Interviewer: The target is an amino acid-binding protein from Bacillota: MMKQLSVFAENKKGAINDITKELADANINLYALLTNDSSAFAIVRMIVSDTEKAQEILKKQYLTHLDSVLAVRVSNEVGSLNRLLEDVKECNINIDYLYTTFGWDTPQPIMLIHCEEEEELEISLKNKGYDLM

The starting binder is a nanobody, numbered sequentially along its chain: QVQLVESGGGLVQAGGSLRLSCAASGFTGRILLMHWYRQAPGKEREWVAAILAIDDSKHYADSVKGRFTISRDNAKNTVYLQMNSLKPEDTAVYYCNVLEELRRGRLRDYWGQGTQVTVSA

In silico complex, binder last:
Amino acid sequence: MMKQLSVFAENKKGAINDITKELADANINLYALLTNDSSAFAIVRMIVSDTEKAQEILKKQYLTHLDSVLAVRVSNEVGSLNRLLEDVKECNINIDYLYTTFGWDTPQPIMLIHCEEEEELEISLKNKGYDLM
Amino acid sequence: QVQLVESGGGLVQAGGSLRLSCAASGFTGRILLMHWYRQAPGKEREWVAAILAIDDSKHYADSVKGRFTISRDNAKNTVYLQMNSLKPEDTAVYYCNVLEELRRGRLRDYWGQGTQVTVSA
């Protein structure tokens, strides 16, 4: 399980730039990012090098929330993602959302998965031999 | 059908108090964030306060900090704005906005019709 920081911002020009600038000024690396938008708001979901410091800085201007996400290293081979998703399907678990990044210490793809049954999915994927972070 | 019903507005003397309510109904997803906005005549709509539904964390515009308190009743899907030490410059139509999270991380927001607050000198 990894920590994910969610930041709630008005959906205005430059909102993501402002958030990433705050992190850069604080010497915090951004490893992965996903945005979800409505007409008035955006949620910026991030994996960062120092989650608690990032939240402390950003909560001065934004509502923030910490979540956990499942992080799975997959091989960088054709079909690796499809095999992971077939294994998740066999667990009868509905994925809320997923996004990808590359490992900051290795070039392997990392799949970031959010669902209500994250602990159950983690156990199932470990039993299937997946490399979980 | 999603409905937001604001109430509690009115006329009050400077230094007085009002409590606004916004009752939300008809959502199929999860309510994430509830806001109050206001719009004075001839001005753009401005954000006033927000509350995050998952942990009740709150954020306020500088112009209202220490005077206004946002709160919610989870059982009723209702957000409140307690307005104390009211000033004539608080005169505006107050709107609630609710941010709904749907499946697959999709978001929608909704606006109420507004309730008038008038603060006399």

Designer: All structures and binding outcomes here are computed predictions, not measurements.

Interviewer: Does N97Q+L99N, in CDR3, make the binder–target association less stable?

Designer: No, predicted stability is about the same, so the starting design remains the current lead. Binder Leu99 rests against target Phe8 and Phe41, whereas the polar Asn99 only grazes target Ser38 and Phe41. Binder position 97 loses its faint contact with target Ala40. Binder Leu32 gains a contact with target Ile43, which may compensate.

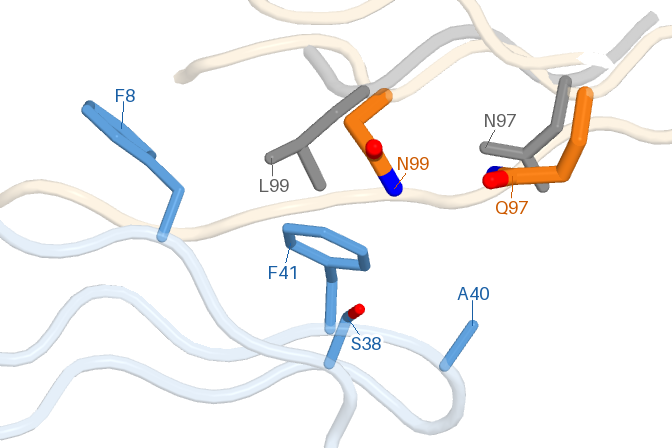
N97Q+L99N, with old side chains in gray, new ones in orange, and target Phe8, Ser38, Ala40 and Phe41 in blue. Here and below, any dashes link polar atoms that lie close in one sampled model; the text counts only contacts that most of the models share.

Interviewer: Suppose someone swaps in D55N, in CDR2. Is that an upgrade for binding?

Designer: No, more of a wash in the predictions, and it isn't kept. Binder Asp55 skims target His65, and Asn55 skims both that residue and target Thr64. With so little contact, the charge probably matters little.

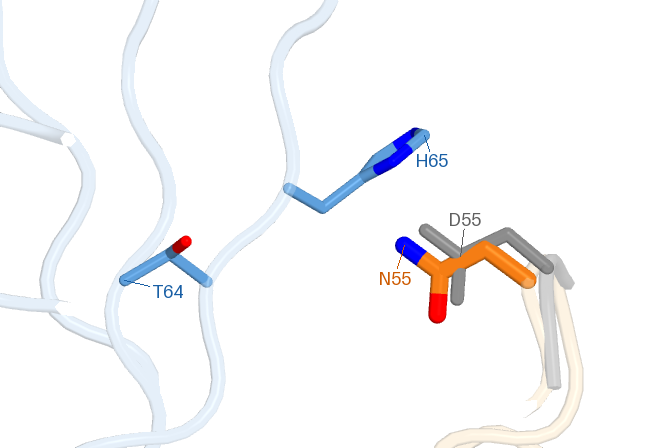
D55N beside target Thr64 and His65.

Interviewer: Would L32Y+G105E, in CDR1 and CDR3 respectively, be considered affinity-maturing?

Designer: No, it erodes predicted affinity and is dropped. Binder Tyr32 presses on target Phe8 and Ile43, which leucine only brushes. Binder Glu105 keeps glycine's backbone hydrogen bond to target Asn36, adds one to target Asp96, and lies against target Asp96 and Tyr97. However, binder Asp109 loses its hydrogen bond to target Ser38, and nearby packing loosens. Neither mutation can be blamed alone.

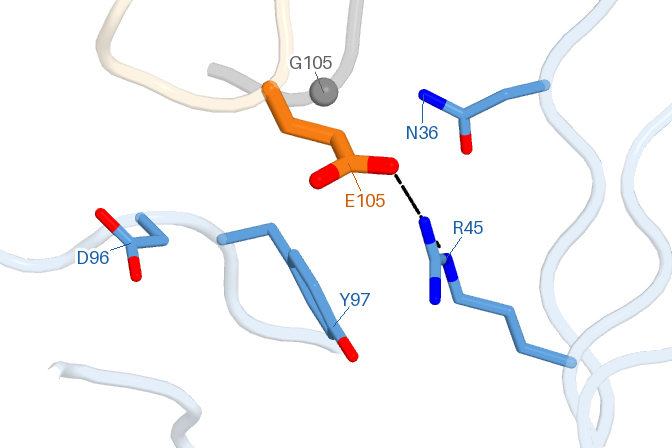
G105E with target Asn36, Arg45, Asp96 and Tyr97.

Interviewer: Does L32P+L99F make the association less stable?

Designer: Yes, the modelled association becomes less stable, so the current lead stands. Binder Pro32 has no lasting target contact, and Phe99 trades target Phe8 for Ala40 while keeping Phe41. Binder Asp109 loses hydrogen bonds to target Ser38 and the Ser39 backbone. Proline may distort CDR1, or the larger ring may displace CDR3.

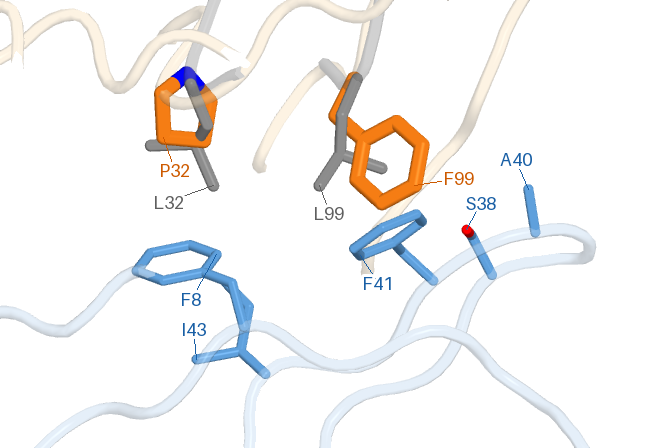
L32P+L99F with target Phe8, Ser38, Ala40, Phe41 and Ile43.

Interviewer: Suppose L107K goes into CDR3. Would that be an upgrade?

Designer: No, a predicted downgrade, and it is left out. Binder Leu107 nestles against target Asn36, Asp37, Ser38 and Ile43. Lysine retains only Asn36 and Ile43 and brings a positive charge near target Arg45, which probably repels it. Binder Asp109 also loses hydrogen bonds to target Ser38 and the Ala40 backbone.

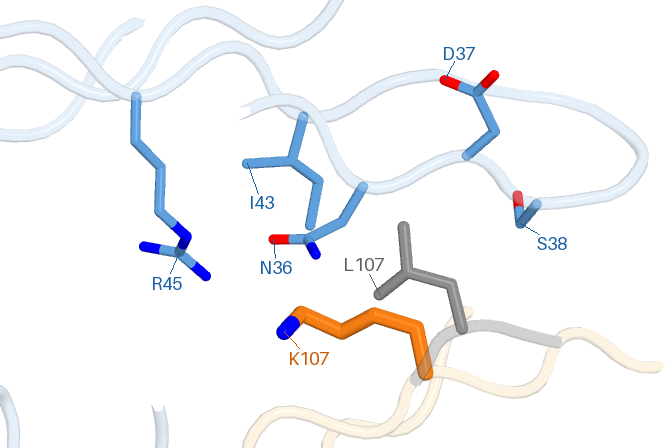
L107K among target Asn36, Asp37, Ser38, Ile43 and Arg45.

Interviewer: Would G105N count as an affinity-maturing change?

Designer: No, computed affinity stays flat, and glycine stays. Binder Asn105 preserves the backbone bond to target Asn36, adds side-chain hydrogen bonds to target Asn36 and Arg45, and meets target Tyr97. The new bonds may merely repay the cost of shedding water.

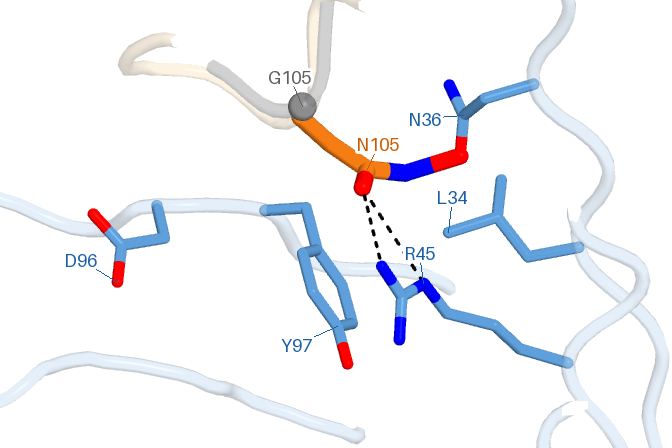
G105N near target Asn36, Arg45, Asp96 and Tyr97.

Interviewer: Does I51T, in CDR2, destabilize the association?

Designer: No, stability is expected to be similar, so it isn't adopted. Binder Ile51 hardly reaches target Leu63, and threonine makes no consistent contact. Elsewhere, binder His59 lets go of target Gln61 while binder Arg30 gains a salt bridge to target Glu116, possibly an even trade.

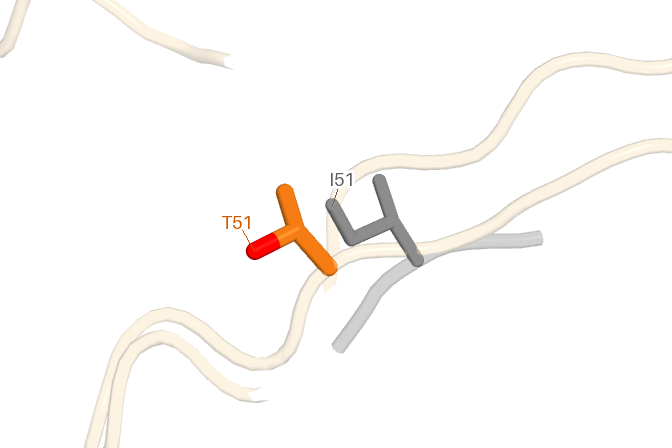
I51T, with no target residue close enough to be drawn.

Interviewer: Suppose someone swaps in I51V instead. Is that an upgrade?

Designer: No, another predicted wash, leaving isoleucine in place. Valine also loses touch with the target, and binder His59 again releases target Gln61. Since polar and nonpolar replacements fare alike, this side chain seems to contribute little directly.

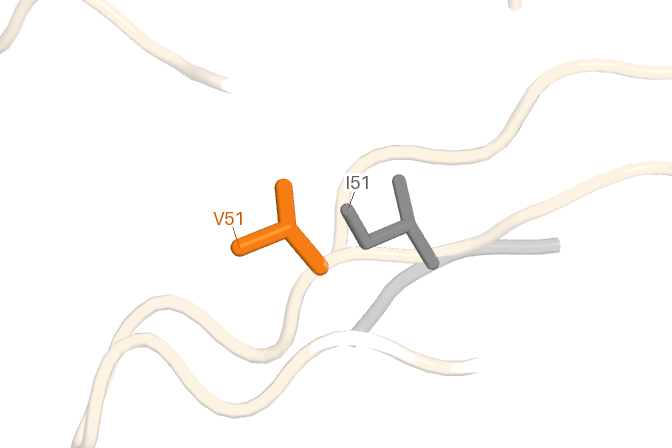
I51V, with no target residue within drawing range.

Interviewer: Would L32V be considered affinity-maturing?

Designer: Yes, it matures predicted affinity and gives us a new current lead. Binder Leu32 lightly touches target Phe8 and Ile43, while valine brushes only Phe8. Against target Phe41, binder Asn97 gains a contact and binder Leu33 loses one. These contacts don't explain the gain, though a compact, branched residue may suit the shape of CDR1.

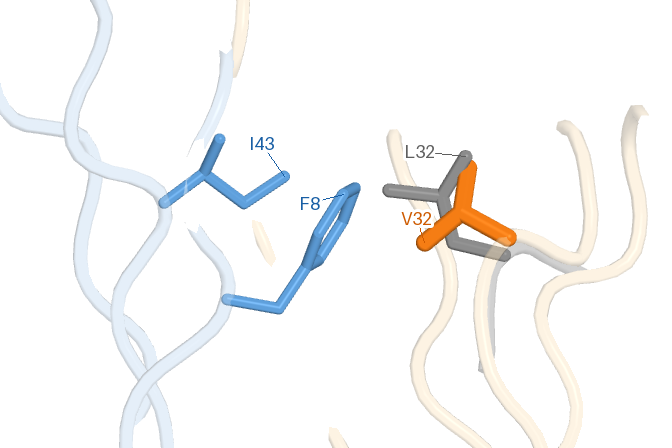
L32V beside target Phe8 and Ile43.

Interviewer: With Val32 in the binder, does H35M in CDR1 make the association less stable?

Designer: No, the modelled association becomes more stable, and H35M joins the current lead. Both side chains lie against target Phe41, but flexible, nonpolar methionine may fit the ring better. Binder Val32, Leu33 and Trp47 settle against target Phe8, Phe41 and Glu10 respectively. Meanwhile, binder Leu33 leaves target Phe8, and binder Tyr37 leaves target Glu10 and Phe41.

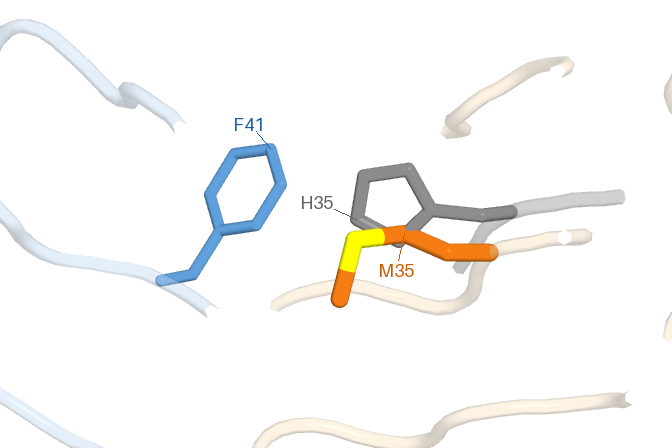
H35M beside target Phe41.

Interviewer: Suppose M35L follows. Would that be an upgrade for binding?

Designer: No, it is predicted to be a wash, so methionine remains. Leucine also covers target Phe41, suggesting that the advantage over histidine comes from nonpolar character more than from methionine's particular shape.

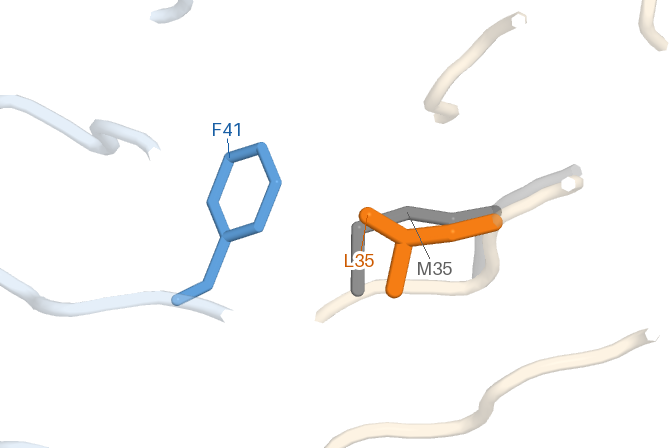
M35L beside target Phe41.

Interviewer: Would R30K+L107I be an affinity-maturing change?

Designer: No, expected affinity stays flat, and neither is kept. In the current lead, Arg30 of CDR1 forms a salt bridge with target Glu116, which lysine loses. Binder Ile107 preserves leucine's contacts with target Asn36, Asp37, Ser38 and Ile43. The bridge looks dispensable and isoleucine acceptable, although their effects could be cancelling.

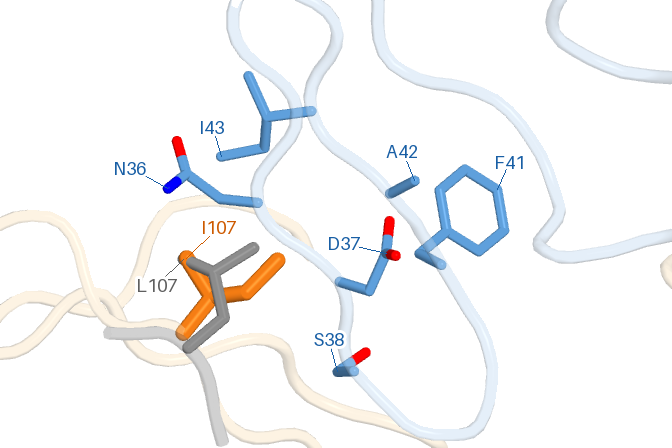
L107I among target Asn36, Asp37, Ser38 and Ile43.

Interviewer: Does G105A make the association less stable?

Designer: No, computed stability is about the same, and the current lead is unchanged. Binder Ala105 keeps the backbone bond to target Asn36 and adds contact with target Tyr97. There seems to be room for a methyl group, but little reward.

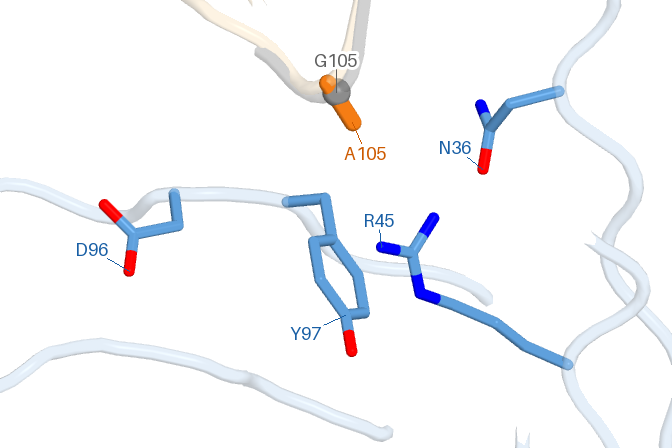
G105A near target Asn36, Arg45, Asp96 and Tyr97.

Interviewer: Suppose someone swaps in L107R. Is that an upgrade?

Designer: No, a large predicted downgrade, so leucine stays. Binder Arg107 hydrogen-bonds to target Asn36 and still meets target Ile43, but gives up target Asp37 and Ser38. Like lysine, it puts positive charge beside target Arg45, and binder Asp109 again loses its bond to target Ser38. Repulsion and poorer fit plausibly explain both results.

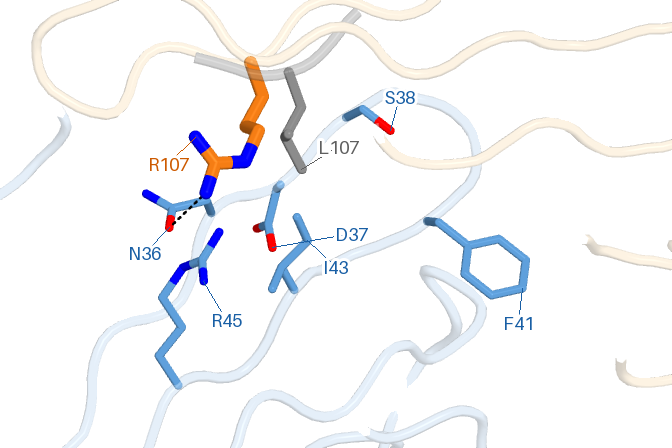
L107R among target Asn36, Asp37, Ser38, Ile43 and Arg45.

Interviewer: Would G105T be considered affinity-maturing?

Designer: No, modelled affinity stays flat, and it isn't carried forward. Binder Thr105 bonds to target Asn36 through its side chain in place of its backbone, and leans on target Tyr97. As with asparagine and alanine, reaching that ring brings no evident benefit.

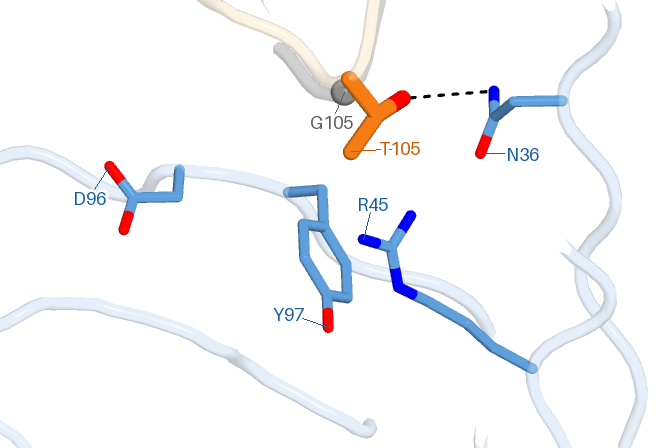
G105T near target Asn36, Arg45, Asp96 and Tyr97.

Interviewer: Does I54V+R104G, in CDR2 and CDR3 respectively, make the association less stable?

Designer: No, it is predicted to become more stable, and both mutations are kept. Binder position 54 still rests on target His65, and binder position 104 keeps its backbone-to-backbone hydrogen bond with target Asp96, so the contacts leave the gain unexplained. Glycine might ease the loop's turn, but neither mutation can be credited separately.

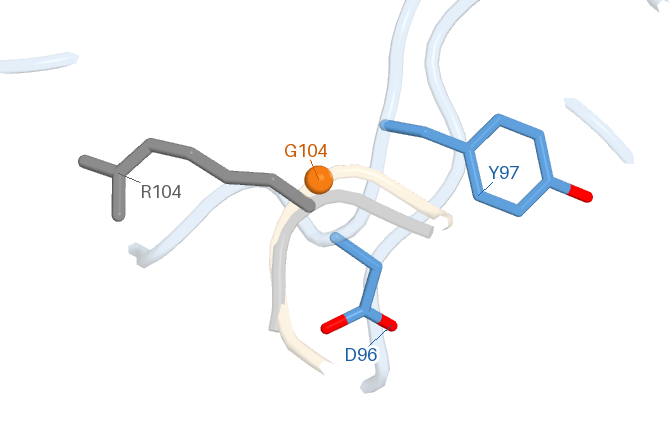
R104G beside target Asp96 and Tyr97.

Interviewer: Which design is best overall?

Designer: The one carrying L32V+H35M+I54V+R104G, which has a confidently modelled interface and is predicted to bind far better than the start: QVQLVESGGGLVQAGGSLRLSCAASGFTGRIVLMMWYRQAPGKEREWVAAILAVDDSKHYADSVKGRFTISRDNAKNTVYLQMNSLKPEDTAVYYCNVLEELRGGRLRDYWGQGTQVTVSA

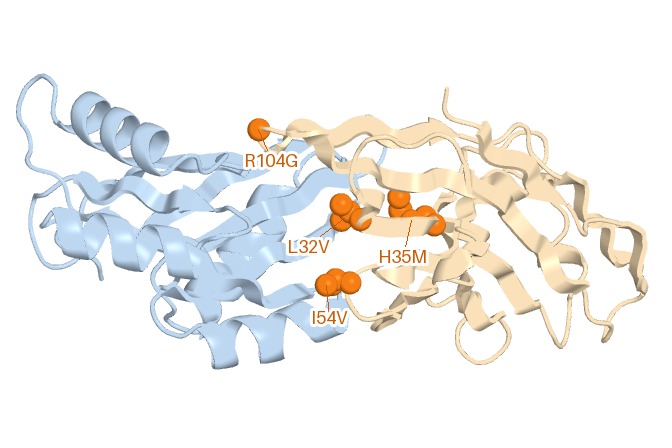
The whole final complex, with the target pale blue, the binder pale orange, and side chains that differ from the start as orange spheres.

Interviewer: What does this target want from a binder?

Designer: The predictions favor nonpolar side chains around target Phe8 and Phe41: valine at binder position 32 and methionine or leucine at 35, supported by binder Leu33, Trp47 and Leu52. In CDR2, Val54 meets target His65, and His59 meets target Gln61 and Leu63.

In CDR3, they favor leucine, or probably isoleucine, at 107, against target Asn36 to Ser38 and Ile43. Binder positions 104 and 105 hold target Asp96 and Asn36 through backbone bonds, so glycine suffices. Binder Glu101 pairs with target Arg45, and binder Asp109 hydrogen-bonds to the target loop from Ser38 to Ala40. Neither acid is mutated here, so their importance is inferred, but every predicted decline comes with Asp109 losing its bond to target Ser38.

The clearest thing to avoid is positive charge at binder position 107. The predictions also disfavor L32Y+G105E and L32P+L99F as pairs, and they do not reward extra contacts for their own sake.